# A nanobody interface with a FeoA-like domain

The target is a bacterial ferrous iron transporter FeoA-like domain-containing protein.

Target sequence: MTASTLATSPLNTTARITDLKGDKVIVSRLREIGFVRGEEVQVRGRAPFGEPILVEIRGAVVALRKTEALCVQL

Starting nanobody, numbered sequentially along the chain: QVQLVETGGGLVQPGGSLKLSCAASGSTSGIYLMGWYRQAPGKQRELVATMVDSTFSLSEDSVKGRFTISRDNAKNTVYLQMNSLKPEDTAVYYCNAQDRYDRRLQYWGQGTQVTVSS

Every structure here is modeled, and every verdict on binding is predicted from the model rather than measured.

## CDR3, CDR2 and the target's strands

The first design makes Q98→D in CDR3 of the starting nanobody, our initial reference. Q98 hydrogen-bonds to the backbone of target V61. Predicted binding under this substitution is preserved. Aspartate only grazes target V62 and A63, which suggests that the hydrogen bond is dispensable. Only improvements are carried forward, so the reference stays as it is.

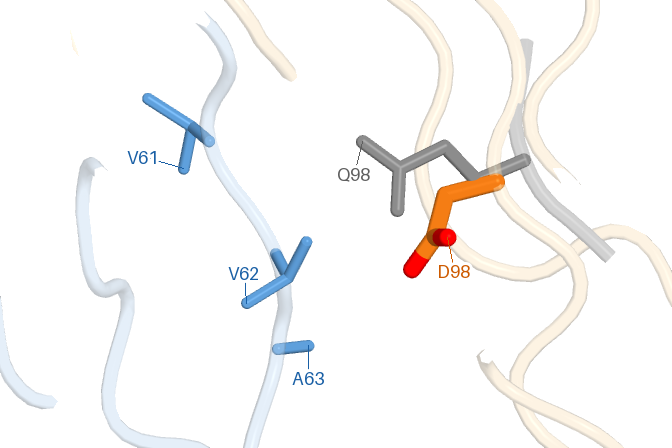
Q98→D beside target V61, V62 and A63, with the old side chain gray, the new one orange and target residues blue. The close-ups each come from a single predicted structure, whose polar contacts are dashed; the text goes by what most predictions agree on, which may be fewer bonds.

The next design pairs F56→E with L58→Q in CDR2. F56 rests against target R46, A47, P48 and L54, and L58 against target R44 and L54. Judged against the reference, the variant's modeled hold is looser. E56 makes only marginal contact, while Q58 reaches target L11 and forms a backbone hydrogen bond with target R44. Lost nonpolar packing is the likely cost, though neither substitution can be singled out.

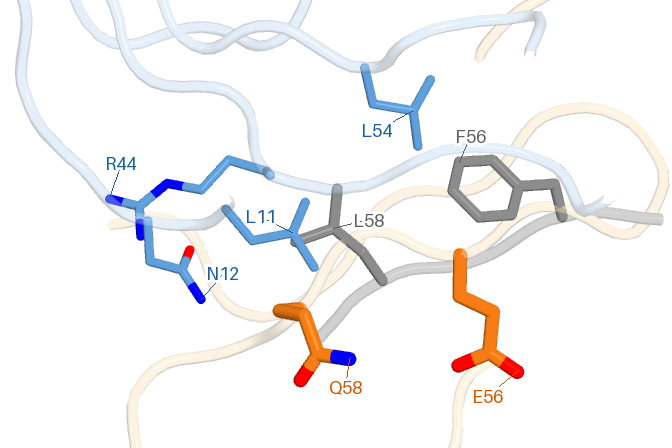
F56→E and L58→Q near target L11, N12, R44 and L54, with the old binder laid onto the new pose.

Now L33→M in CDR1 accompanies R103→Y in CDR3. L33 touches target V61, while R103 lies against target I33, hydrogen-bonds to the backbone of A63 and forms a salt bridge with E68. The prediction is that binding holds steady. M33 spreads over target V61, V62 and A63, and Y103 meets target I33, L64 and E68. Added packing may offset the lost polar bonds.

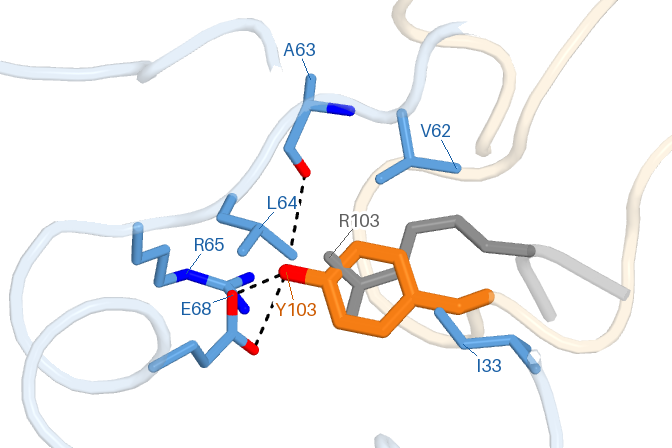
R103→Y among target I33, A63, L64 and E68.

R103→K alters the same contacts with target I33, A63 and E68 while keeping the charge. Once it is made, the binder is expected to grip about as tightly as the reference. Lysine retains the salt bridge and lies along target I33, V62 and L64, so arginine's hydrogen bond to the target backbone appears replaceable.

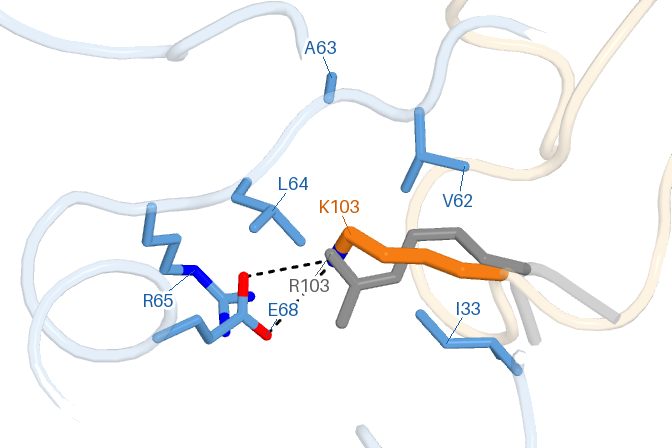
R103→K among target I33, V62, L64 and E68.

R104→W replaces the neighboring arginine, which leans on target E32 and I33. Computed binding holds. Tryptophan keeps the contact with I33 and exchanges target E32 for R29, suggesting that this position does not require a charge.

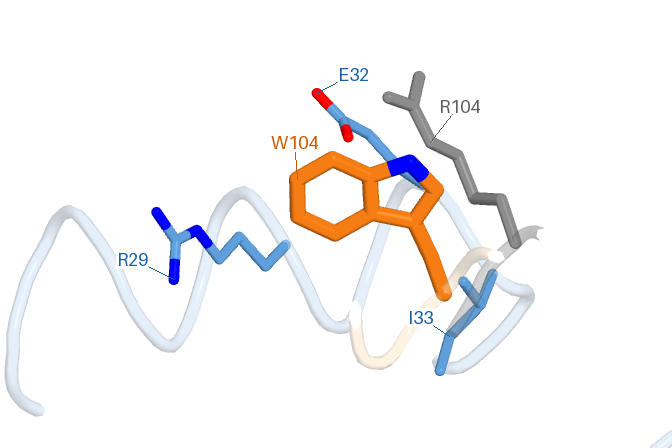
R104→W beside target R29, E32 and I33.

## The surfaces around target V61 and A47

L33→K puts a charged side chain where leucine meets target V61. With this substitution, affinity is predicted to fall sharply. The model yields no reliable placement of the binder, so new contacts cannot be read. A plausible cause is the cost of stripping water from a charge to set it against a nonpolar surface.

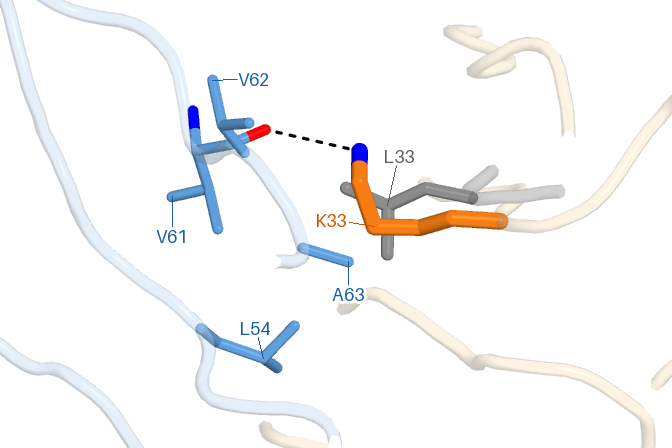
L33→K with target L54, V61, V62 and A63.

Y32→D and F56→H together replace two rings, one on target A63 and the other across target R46, A47, P48 and L54. Modeled binding under the pair is impaired. D32 scarcely reaches A63. H56 keeps target A47 and P48 and hydrogen-bonds to the backbone of R46, but gives up L54. Reduced packing at either site could be responsible.

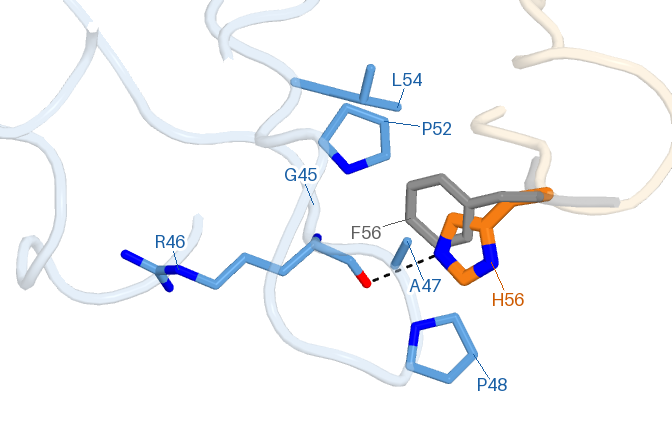
F56→H near target R46, A47, P48 and L54.

L33→W exchanges the leucine on target V61 for a double ring. Compared with the reference, the predicted hold is far looser. No trustworthy bound arrangement emerges. Since tryptophan is largely nonpolar, the likely difficulty is bulk: the site may have too little room for it.

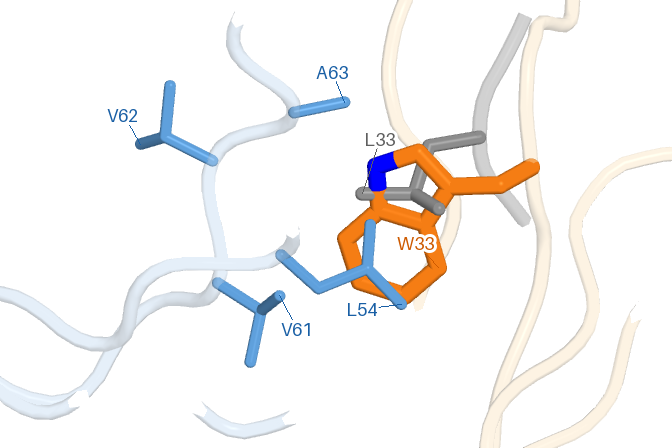
L33→W with target L54, V61, V62 and A63.

The following design combines F56→T with R103→Y, changing the ring that spans target R46 to P48 and L54, and the arginine paired with target E68. The computed result is that binding deteriorates. T56 retains only target A47, whereas Y103 touches target R29, L30, I33, L64 and E68. Because Y103 is tolerated alongside M33, the small threonine is the likelier cause.

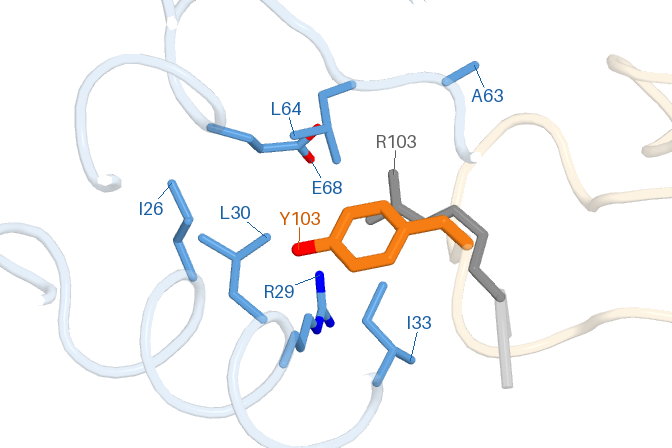
R103→Y among target R29, L30, I33, L64 and E68.

F56→Q changes only the ring lying over target R46, A47, P48 and L54. Predicted binding worsens. Glutamine reaches A47 and L54 but loses R46 and P48. This design isolates position 56, and it suggests that a flexible polar chain cannot stand in for a broad nonpolar face.

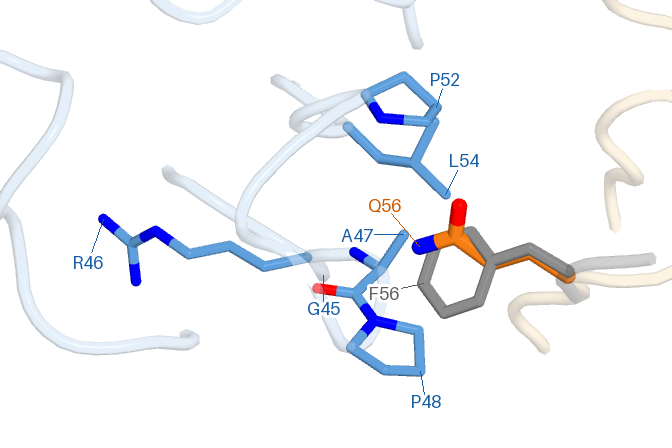
F56→Q near target R46, A47, P48 and L54.

## The flanks at target A60, R44 and I33

Q106→M alters a CDR3 residue that only brushes target A60 and V62. Affinity is expected to stay put. Methionine settles against A60, but this added contact apparently contributes little. The starting nanobody is still the reference.

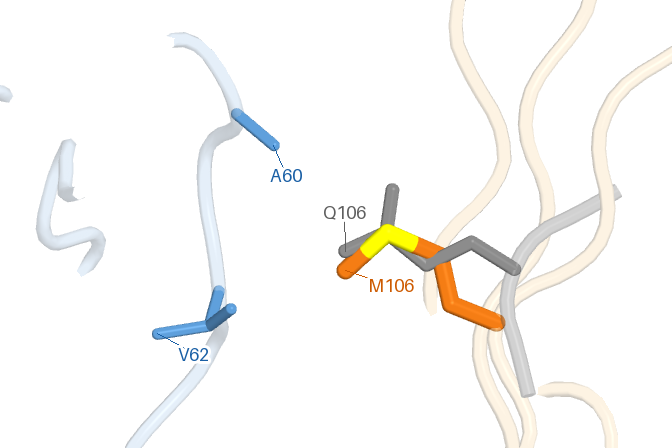
Q106→M beside target A60 and V62.

Next come L58→V and Q106→K. The leucine lies against target R44 and L54, and the glutamine skims target A60 and V62. Predicted binding under the pair is improved, and this design becomes the reference. V58 keeps both of leucine's partners, K106 lightly touches target I33, A60 and V62, and binder T50 gains contact with target V61. The shorter valine may let the surfaces fit more closely, but neither substitution is isolated. The T50 contact also appears in designs that fare worse, so it cannot alone explain the gain.

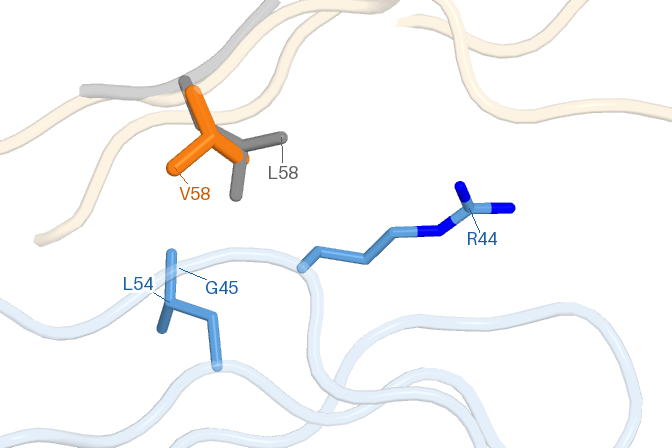
L58→V beside target R44, G45 and L54.

On this reference, F56→L is combined with V58→G. F56 now covers target G45, R46, A47 and L54, and V58 meets target R44 and L54. The variant's modeled hold is looser than the reference's. L56 keeps the ring's partners and adds target P52, but G58 has almost no contact. Removing the side chain at 58 may leave a gap, although losing the ring could also matter.

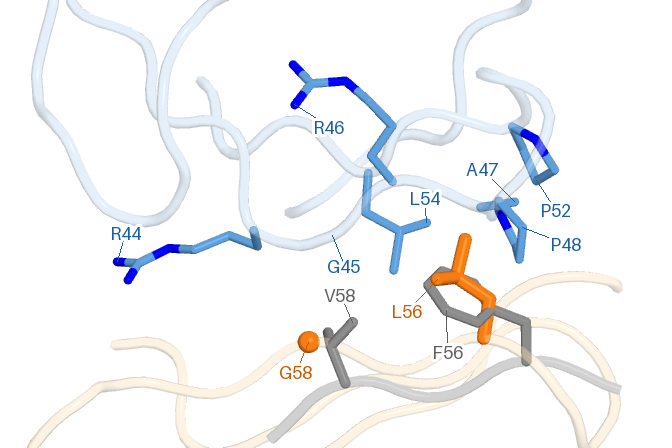
F56→L and V58→G near target R44, R46, A47, P52 and L54.

R103→P replaces the arginine that engages target I33, the A63 backbone and E68. The prediction is that binding deteriorates. Proline keeps only I33. Lysine and tyrosine both extend to target L64 and E68, so reach may matter more here than charge. Proline may also constrain the loop unfavorably.

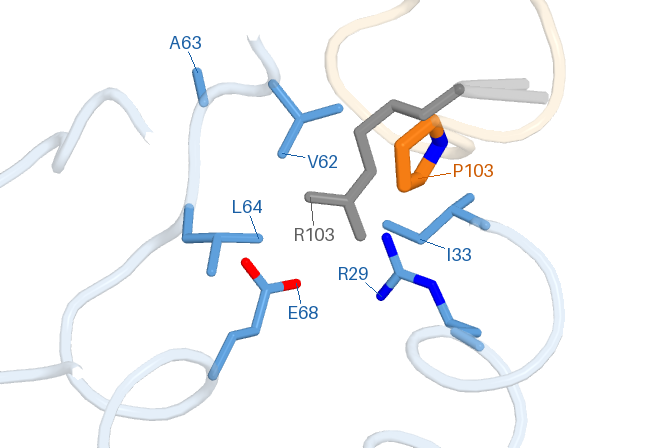
R103→P among target R29, I33, A63 and E68.

V58→Y places a ring where valine meets target R44 and L54. Once it is made, the binder is expected to grip more loosely than the reference. Tyrosine keeps R44 and hydrogen-bonds to target N12, but both it and binder V52 lose target L54. The new polar bond apparently fails to repay the lost nonpolar packing.

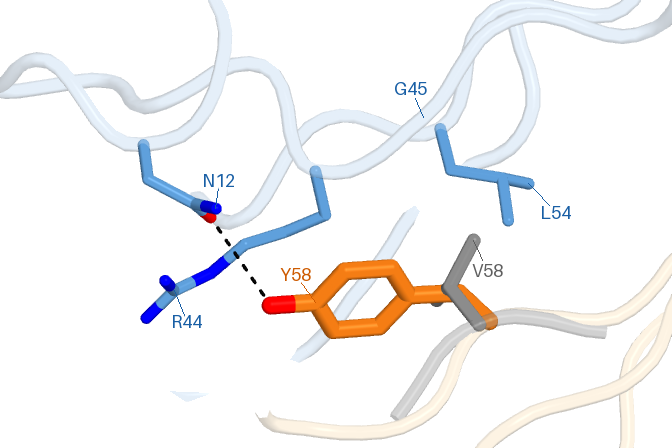
V58→Y beside target N12, R44 and L54.

## CDR1 and CDR2 over target P52, L54 and A63

Y32→M replaces the CDR1 tyrosine resting on target A63. Computed binding holds. Methionine makes the same contact, so neither the ring nor its hydroxyl seems essential. The reference keeps Y32.

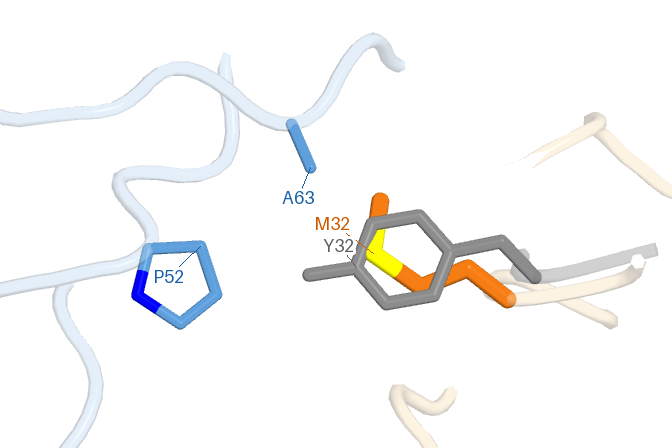
Y32→M beside target P52 and A63.

V52→T swaps a methyl group for a hydroxyl in a CDR2 residue that contacts target P52 and L54. Affinity is predicted to increase, and the design becomes the reference. T52 itself only grazes P52, but binder L33 gains contact with target L54 and A63. The benefit may therefore be indirect, arising from a shift that seats L33 more fully.

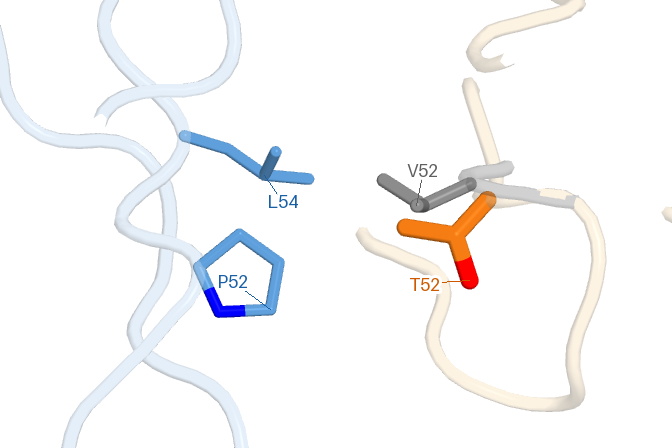
V52→T beside target P52 and L54.

L33→V shortens the leucine that now spans target L54, V61, V62 and A63. Modeled binding is preserved, and the reference is unchanged. Valine makes only glancing contact with L54, V61 and A63. The contacts do not explain this tolerance, which cautions against crediting the previous gain wholly to L33.

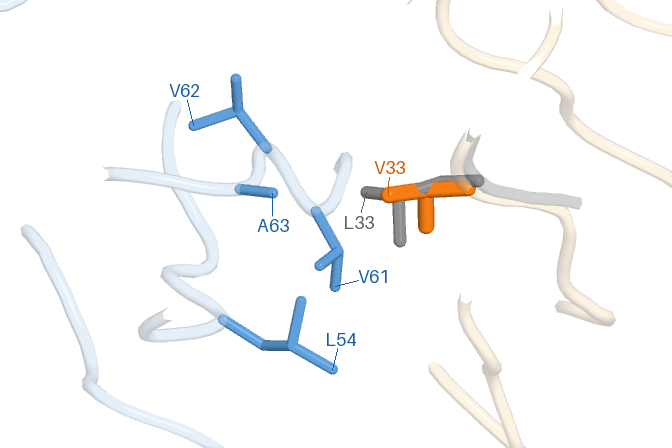
L33→V with target L54, V61, V62 and A63.

## The interface as a whole

The best design carries V52→T, L58→V and Q106→K, and it is predicted to bind far better than the starting nanobody, with a confidently modeled interface.

Final sequence: QVQLVETGGGLVQPGGSLKLSCAASGSTSGIYLMGWYRQAPGKQRELVATMTDSTFSVSEDSVKGRFTISRDNAKNTVYLQMNSLKPEDTAVYYCNAQDRYDRRLKYWGQGTQVTVSS

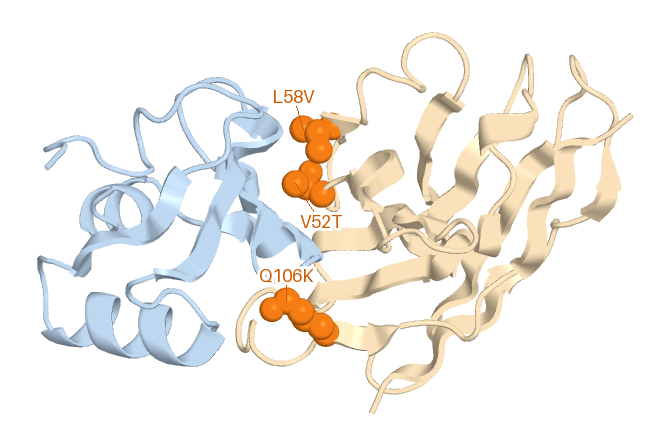
The final complex, with the target pale blue, the binder pale orange and side chains that differ from the start as orange spheres.

The predictions favor a binder that covers the target's strands with nonpolar side chains of suitable size. Binder position 33, over target V61, suits leucine, valine or methionine, while lysine and tryptophan are the clearest choices to avoid. Binder Y37, L47 and T50 also meet V61, though their importance is untested. In CDR2, the models favor phenylalanine at 56 across target A47 and L54, a compact valine at 58 against target R44 and L54, and threonine at 52. They disfavor designs with polar residues at 56, or with glycine, glutamine or tyrosine at 58.

In CDR3, the predictions favor a long side chain at 103 that reaches from target I33 to E68, as arginine and lysine do and proline does not. Binder K106 is supported only in company with V58, and positions 32, 98 and 104 allow some latitude. Above all, the models favor keeping a close nonpolar fit around target L54 and V61 over trading it for new hydrogen bonds.